Mutating an antibody against an archaeal hydrogenase subunit

The starting design is an antibody Fv, made of a VH and a VL chain, that sits against a helix and neighbouring loops and strand of its target. That target is the F420-non-reducing hydrogenase iron-sulfur subunit D domain-containing protein from unclassified Theionarchaea.

Target: MSKIVAFVCKWCARTGVELAEYEQFEYPEDFTVIYVNCTGRIDVQLILKTLEKVDGVLICGCHLGDDHYLNGNYKTLKKVLLTKKLLEQMGINPKRLRLEWISSTEAQKFTRITREMKREIDALRNE

Starting design: VH: EVQLVQSGAEVKKPGSSVKVSCKASGGTSDDYAISWVRQAPGQGLEWMGVISEDYRILNYAQKFQGRVTITADESTSTAYMELSSLRSEDTAVYYCARLDFLSDALDYWGQGTLVTVSS VL: NFMLTQPHSVSESPGKTVTISCTRSSGSIDDNPVQWYQQRPGSAPTTVIYEGSKRPSGVPDRFSGSIDSSSNSASLTISGLKTEDEADYYCQSIGDKILSVVFGGGTKLTVL

Predicted complex (target, then binder):
């Protein structure tokens, strides 16, 4: 069983994840969900240290189109892209790190993206 | 190497619309967006809007909100900018440029598309 | 959004040094990376400085960029001026909305 940590923004993405759990939109047991106040404060070192212990990291932030939250979401995007380039330099497949935007009403999206990521991480582990 | 190739020059009448294409080739990264910038004769650079399909980004400059539509076709690696209700003041060279998320730079520019709006 | 203000024109003799300023109207110049573009007549802009002070491959080291937090400005410095440096120069950064782009008004550099 793959070990995947999901860092989830508690302001909008959390509601979508909690709705998925309540509505029985099941996501894989491989995922441990950790709620954070702002995904833009997840630094590169935390992501890299987490990937030393687990097979994948998923970051779920609010949609970039939500204007009043733009600064944090853009910082998240930059940090994920930088971390992916660092993973490449370290010889680690950057697909072990994934960023998604999830609104409070998108429970089915959370289920879909977690299932997609599980399949991808399982494939990477079998290499 | 990244290349952005735009559609050819156009002459349009006032009140009509123009759609400019921008085909990207040579890129291997998903860490950029396509920005549209225009330049009227003798004037400075004017940002119009930006799109990234991979990250579901679509944002328009307020001046063009309601008249500009930016789309992309991921299967052909082509972005489009359509400007409606054309006026003589819209005569300009229209550029697409690749916005790099890490540097915030427009690191590759298309060759430009001259759009002339005249009677 | 904020504005980026540049001098309208600057001129200087070959071999000398010129500095083009880019002053941010609100918020901090340090909030977002600042880029500089060179545009020759009839051509698309090209990047000469990104992230405040970095040069793309192929840009001569006589082009340098700096940030001055106290004046809330960025500067492009061109030393050892050559006639081919005669162009329009634009500063740029990302604005308040996601991926919105703010350009300075542009500076015409004349090399006399």
């Amino acid at each position: 069983m793959s070990k995947i940590v999901a860092f989830v923004c508690k302001w909008c993405a959390r509601t979508g994840v909690e709705l998925a759990e309540y509505e029985q939109f099941e996501y894989p047991e491989d995922f441990t969900v950790i709620y954070v106040n702002c995904t833009g404060r997840i630094d590169v070192q935390l992501i890299l240290k987490t990937l030393e212990k687990v097979d994948g990291v998923l970051i779920c932030g609010c949609h970039l189109g939500d204007d009043h939250y733009l600064n944090g979401n853009y910082k998240t995007l930059k940090k994920v892209l930088l971390t992916k380039k660092l993973l490449e330099q370290m010889g680690i497949n950057p697909k072990r790190l994934r960023l998604e935007w999830i609104s409070s009403t998108e429970a089915q999206k959370f289920t879909r993206i977690t299932r997609e990521m599980k399949r991808e991480i399982d494939a990477l582990r079998n290499e | 190497e990244v290349q952005l190739v735009q559609s050819g020059a156009e002459v349009k009448k006032p009140g009509s619309s123009v759609k400019v294409s921008c085909k990207a080739s040579g890129g291997t990264s998903d860490d950029y967006a396509i920005s549209w910038v225009r330049q009227a004769p003798g004037q400075g650079l004017e940002w119009m809007g930006v799109i990234s399909e991979d990250y579901r980004i679509l944002n328009y400059a307020q001046k063009f909100q309601g008249r500009v539509t930016i789309t992309a076709d991921e299967s052909t690696s082509t972005a489009y900018m359509e400007l409606s209700s054309l006026r003589s003041e819209d005569t300009a060279v229209y550029y697409c440029a690749r916005l790099d998320f890490l540097s915030d730079a427009l690191d590759y520019w298309g060759q430009g598309t001259l759009v002339t709006v005249s009677s | 959004n904020f504005m980026l203000t540049q001098p309208h024109s600057v001129s200087e003799s070959p071999g000398k040094t010129v500095t083009i300023s880019c002053t941010r109207s609100s918020g901090s110049i340090d909030d977002n990376p600042v880029q500089w573009y060179q545009q020759r007549p009839g051509s698309a802009p090209t990047t000469v400085i990104y992230e405040g002070s970095k040069r793309p491959s192929g840009v001569p080291d006589r082009f340098s960029g700096s940030i001055d937090s106290s004046s809330n400005s960025a500067s492009l410095t061109i030393s050892g001026l050559k006639t081919e440096d005669e162009a329009d120069y634009y500063c740029q950064s990302i604005g308040d909305k996601i991926l919105s782009v703010v350009f300075g008004g542009g500076t015409k550099l004349t090399v006399l």

Every structure and binding outcome here comes from computational prediction, not measurement. Numbering is sequential along each chain, not by an antibody scheme. Binder residues are marked VH or VL, and all others are the target's.

CDR-H3 lies along the helix. VH Phe101 packs against Leu77 and Leu81, VH Leu102 sits among Lys78, Leu81, Leu82 and Lys85, and VH Asp104 engages Tyr74 and Lys78. In CDR-H2, VH Tyr55 makes a backbone hydrogen bond to Trp101, while CDR-L3 meets Leu64, Asp67, Leu70 and Tyr74. Each trial mutates the baseline, the best design so far, and is compared with it.

1. Q: Would the binder bind better or worse after mutating VL lysine 97 to arginine? A: Neither, it should be similar. The lysine forms a salt bridge with Asp67 and rests against Leu70, whereas the arginine makes no lasting contact. Those interactions appear dispensable, and the baseline stays.

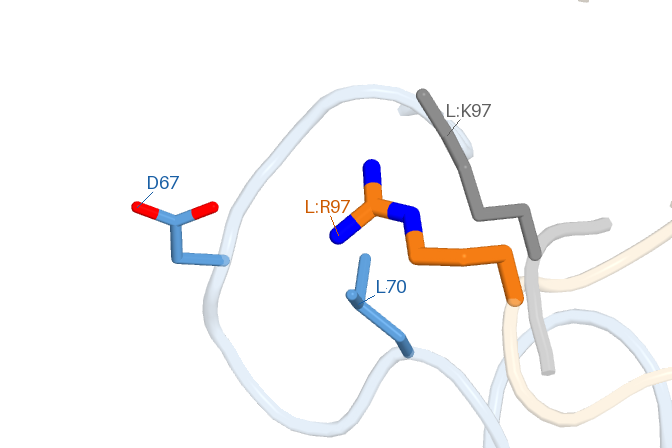
VL lysine 97 to arginine, with the old side chain in gray, the new one in orange, and target Asp67 and Leu70 in blue. Here and below, any dashes link polar atoms that lie close in one sampled model; the text follows the consensus of the predictions, so the two can differ.

2. Q: With VH arginine 56 to tryptophan and VH leucine 102 to tryptophan, which way does binding move? A: Sharply downward, in the prediction. The arginine lies near Lys109 and Arg112, and the leucine fits against the helix, but the mutant cannot be placed reliably. The large rings may not fit, though neither can be blamed alone.

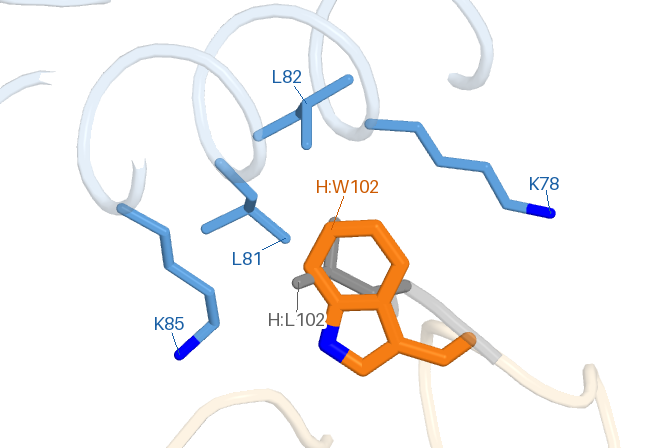
VH leucine 102 to tryptophan, with target Lys78, Leu81, Leu82 and Lys85.

3. Q: Might VH tyrosine 55 to proline with VH leucine 102 to phenylalanine bind more poorly? A: Yes, poorer binding is expected. Again there is no trustworthy pose. Proline could disturb the backbone that bonds to Trp101, or phenylalanine could crowd the helix. Both are discarded.

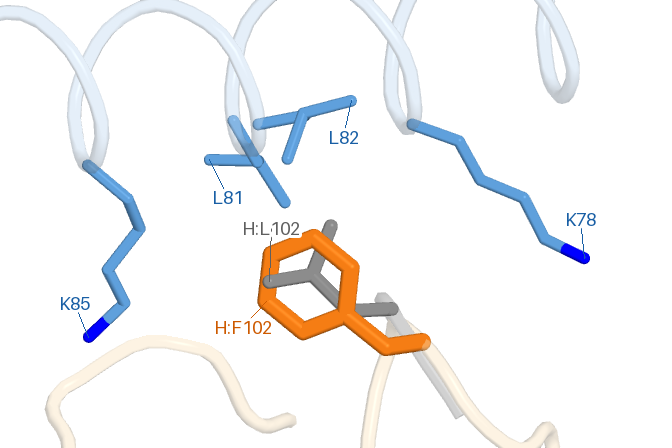
VH leucine 102 to phenylalanine, with target Lys78, Leu81, Leu82 and Lys85.

4. Q: Does mutating VH aspartate 31 to tryptophan cost affinity? A: No, predicted affinity is preserved. The aspartate touches Leu81 and forms a salt bridge with Lys85, while the tryptophan packs against both. Packing may make up for the lost charge pair, but the baseline is unchanged.

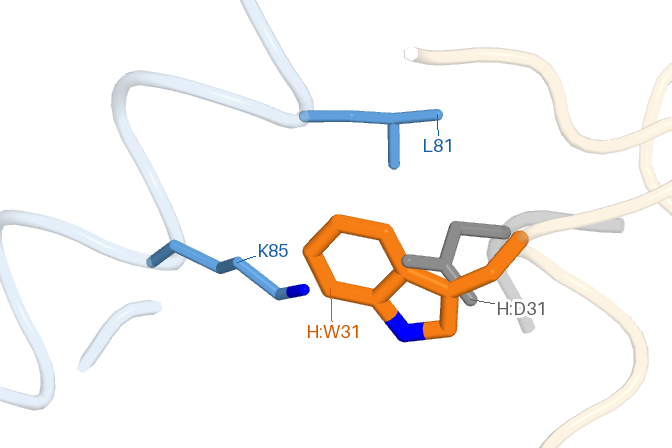
VH aspartate 31 to tryptophan, with target Leu81 and Lys85.

5. Q: Would binding be better or worse after VL leucine 99 to isoleucine? A: Better, the prediction says. Leucine contacts Tyr74, while isoleucine reaches Leu64 as well, as VL Ile98 lets go of it. Branching nearer the backbone seems to suit this hydrophobic patch. The mutation joins the baseline.

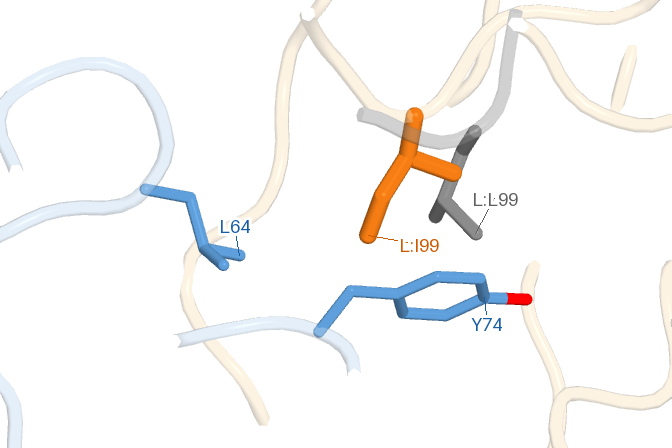
VL leucine 99 to isoleucine, with target Leu64 and Tyr74.

6. Q: For VL lysine 97 to tyrosine, what is the direction of any change in binding? A: No change is predicted. In this baseline the lysine only grazes Leu70. The tyrosine ring settles against it without evident benefit, so lysine stays at what looks like a tolerant position.

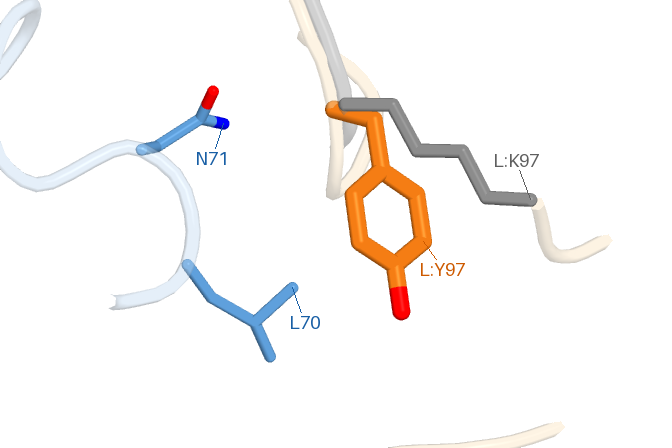
VL lysine 97 to tyrosine, with target Leu70 and Asn71.

7. Q: Might VH aspartate 30 to glutamate weaken binding? A: No; binding should be similar. Glutamate carries the same charge one carbon further out, yet both side chains merely brush Leu81. The baseline stands.

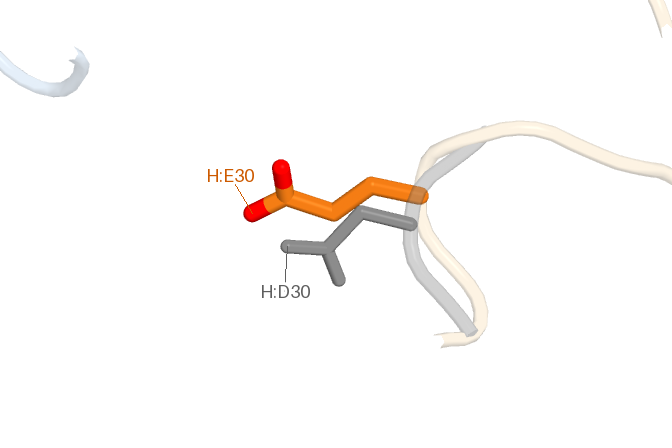
VH aspartate 30 to glutamate, with no target residue close enough to draw.

8. Q: Does the VH aspartate 104 to tryptophan variant lose affinity? A: Yes, a large loss is predicted. The aspartate packs against Tyr74, hydrogen bonds to it and forms a salt bridge with Lys78. The mutant has no dependable pose, plausibly because a bulky, neutral ring cannot replace that compact carboxylate.

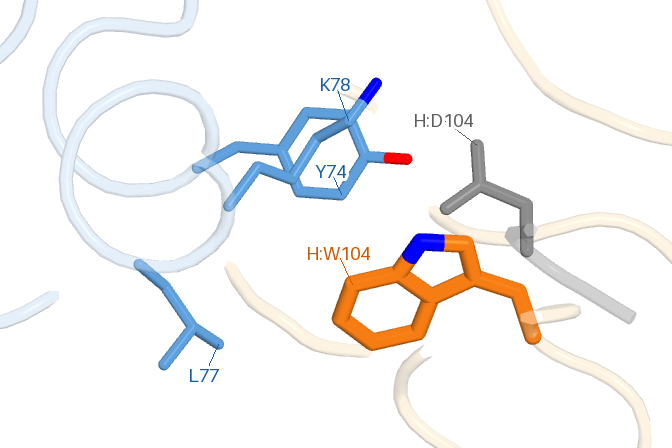
VH aspartate 104 to tryptophan, with target Tyr74, Leu77 and Lys78.

9. Q: Would binding be better or worse after VH aspartate 104 to threonine and VL isoleucine 94 to leucine? A: Far worse, as modelled. Both original residues contact Tyr74, and the mutant's placement is uncertain. Threonine is small but cannot form the Lys78 salt bridge, which hints that charge matters, although the VL mutation may share the blame.

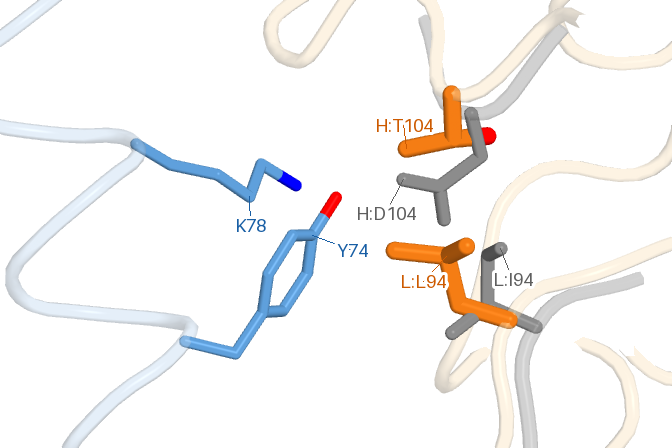
VH aspartate 104 to threonine and VL isoleucine 94 to leucine, with target Tyr74 and Lys78.

10. Q: Which way does binding move with VH leucine 102 to glutamate? A: Downward: predicted binding deteriorates. Glutamate keeps contact with Lys85 and adds a salt bridge to it, but gives up Lys78, Leu81 and Leu82. Lysines have long hydrocarbon stems, and this site seems to value nonpolar packing over a charge pair.

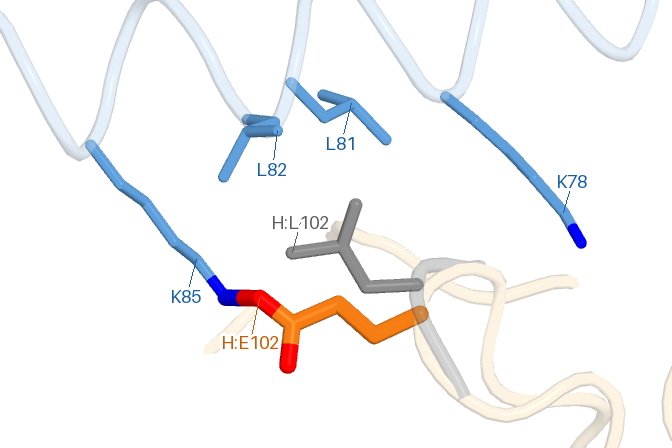
VH leucine 102 to glutamate, with target Lys78, Leu81, Leu82 and Lys85.

11. Q: Might the VL serine 100 to glutamine variant bind more poorly? A: No; similar binding is expected. Neither polar side chain holds a contact with the target, so there is probably little to gain or lose. Serine stays.

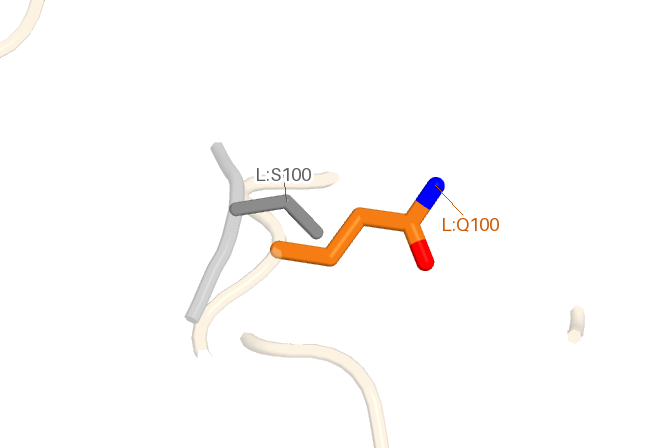
VL serine 100 to glutamine, with no target residue close enough to draw.

12. Q: Does combining VL aspartate 30 to glycine with VL isoleucine 99 to leucine cost affinity? A: Yes, computed affinity falls. VL position 30 has no stable contact either way. The restored leucine loses Leu64, and Tyr74 gains packing from VL Ile98 while losing it from VH Phe101. Given trial 5, the reversal is the likelier cause, and isoleucine stays.

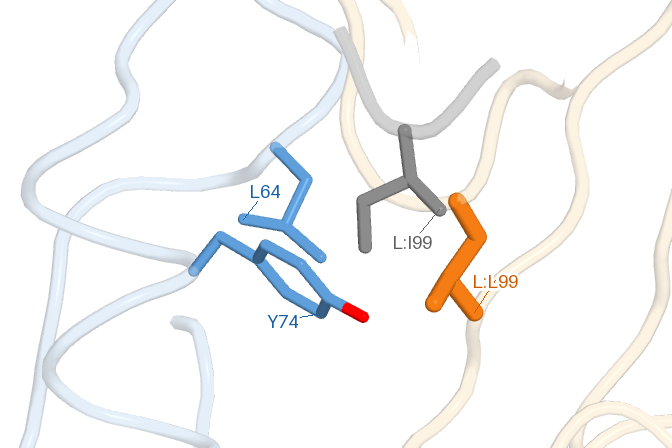
VL isoleucine 99 to leucine, with target Leu64 and Tyr74.

13. Q: Would binding be better or worse after VL aspartate 30 to glycine and VL proline 33 to tyrosine? A: Neither, it should be similar. The glycine makes no lasting contact, the tyrosine just reaches Lys78, and VL Asp96 picks up Leu70. This fits the glycine being harmless in trial 12. Neither mutation is kept.

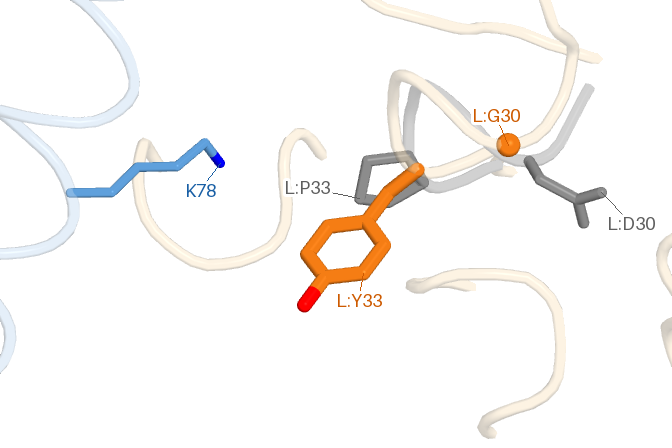
VL proline 33 to tyrosine and VL aspartate 30 to glycine, with target Lys78.

14. Q: For VH arginine 56 to glutamate, in which direction does binding change? A: Upward: predicted binding improves. Arginine pairs with Glu100 but sits near the positive Lys109 and Arg112. Glutamate reverses the arrangement, pairing with Lys109 while lying near the negative Glu100. That trade appears favorable in this design, which becomes the baseline.

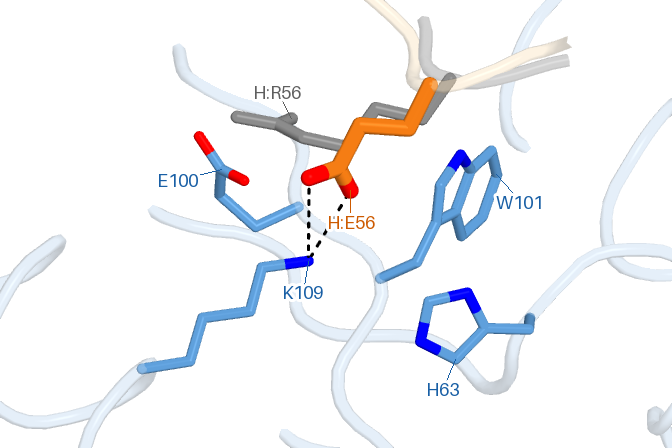
VH arginine 56 to glutamate, with target His63, Glu100, Trp101 and Lys109.

15. Q: Might VH tyrosine 55 to isoleucine with VH glutamate 56 to aspartate bind more poorly? A: Yes, weaker binding is expected. Isoleucine keeps Leu77 and the backbone bond to Trp101, but loses the target's Leu81 and Leu99. Aspartate only skims Trp101 and Lys109, without the salt bridge. Both side chains are shorter, and either loss of reach could be responsible.

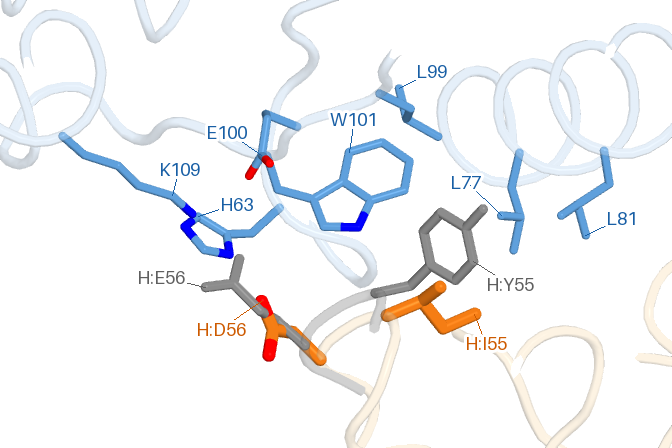
VH tyrosine 55 to isoleucine and VH glutamate 56 to aspartate, with target residues including Leu77, Leu81, Leu99, Trp101 and Lys109.

16. Q: Does VH aspartate 30 to glutamate with VH aspartate 100 to tyrosine lose affinity? A: No, it is predicted to gain affinity. Neither aspartate has a stable contact in this baseline. The glutamate packs against Leu81 and Lys84 and forms a salt bridge with the latter, the tyrosine grazes Lys85, and VH Asp31 releases Leu81. The same glutamate made no difference on an earlier baseline in trial 7, and the tyrosine is untested alone, so neither gets sole credit. Both are carried forward.

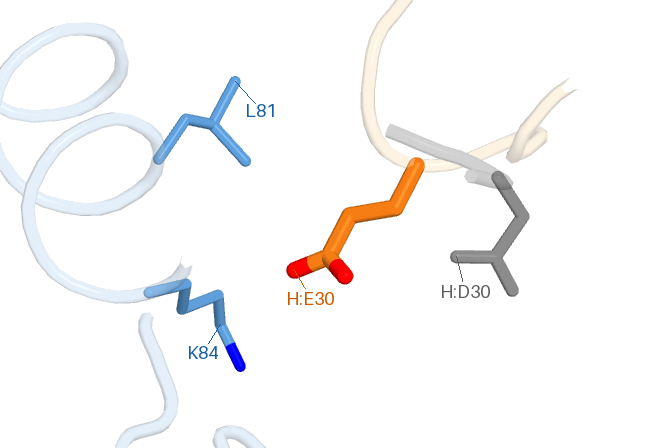
VH aspartate 30 to glutamate, with target Leu81 and Lys84.

17. Q: Would binding be better or worse after VH glutamate 56 to arginine? A: Neither, it is predicted to be similar. The Lys109 salt bridge goes, as does the like charge beside Glu100, and arginine again lies near Lys109 and Arg112. The contacts do not explain why undoing trial 14 costs so little. The baseline keeps glutamate.

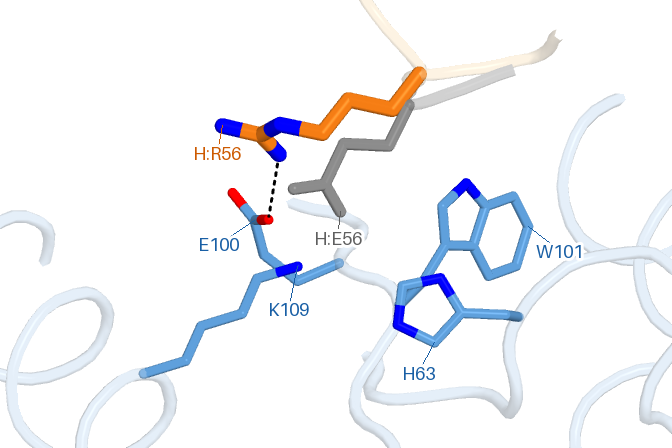
VH glutamate 56 to arginine, with target His63, Glu100, Trp101 and Lys109.

The best design is the one from trial 16. It carries VL leucine 99 to isoleucine, VH arginine 56 to glutamate, VH aspartate 30 to glutamate and VH aspartate 100 to tyrosine. It is predicted to bind far better than the start, with a confidently modelled interface.

Final design: VH: EVQLVQSGAEVKKPGSSVKVSCKASGGTSEDYAISWVRQAPGQGLEWMGVISEDYEILNYAQKFQGRVTITADESTSTAYMELSSLRSEDTAVYYCARLYFLSDALDYWGQGTLVTVSS VL: NFMLTQPHSVSESPGKTVTISCTRSSGSIDDNPVQWYQQRPGSAPTTVIYEGSKRPSGVPDRFSGSIDSSSNSASLTISGLKTEDEADYYCQSIGDKIISVVFGGGTKLTVL

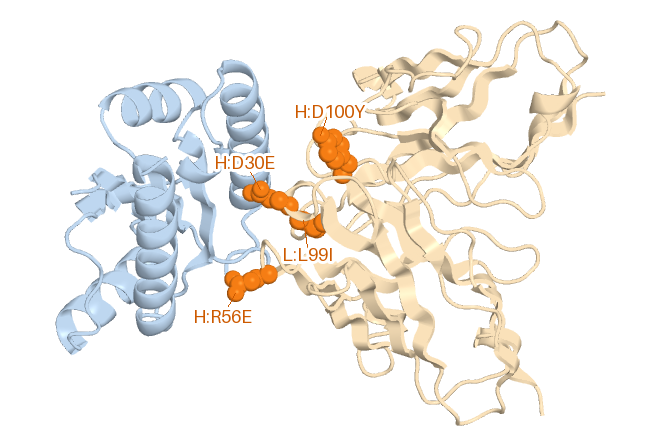
The final complex, with the target in pale blue, the binder in pale orange, and side chains that differ from the start as orange spheres.

So what does this target want? The predictions favor well-fitted hydrophobic side chains along the helix from Tyr74 to Lys85. That means leucine at VH 102, beside the aromatic VH Phe101 and VH Tyr55, and isoleucine at VL 99 to span Leu64 and Tyr74.

Around that core, they favor acidic residues that reach the target's lysines, above all VH Asp104 at Lys78 and Tyr74. VH Glu30, which meets Lys84, is favored together with VH Tyr100. VH Glu56 meets Lys109, though its advantage depends on the rest of the design. VH 31, VL 97 and VL 100 tolerate the substitutions tried.

The predictions argue against replacing VH Asp104 or trading the packing of VH Leu102 for a salt bridge. Aromatic rings at VH 102 and smaller residues at VH 55 also look unfavorable, although that evidence comes only from paired mutations.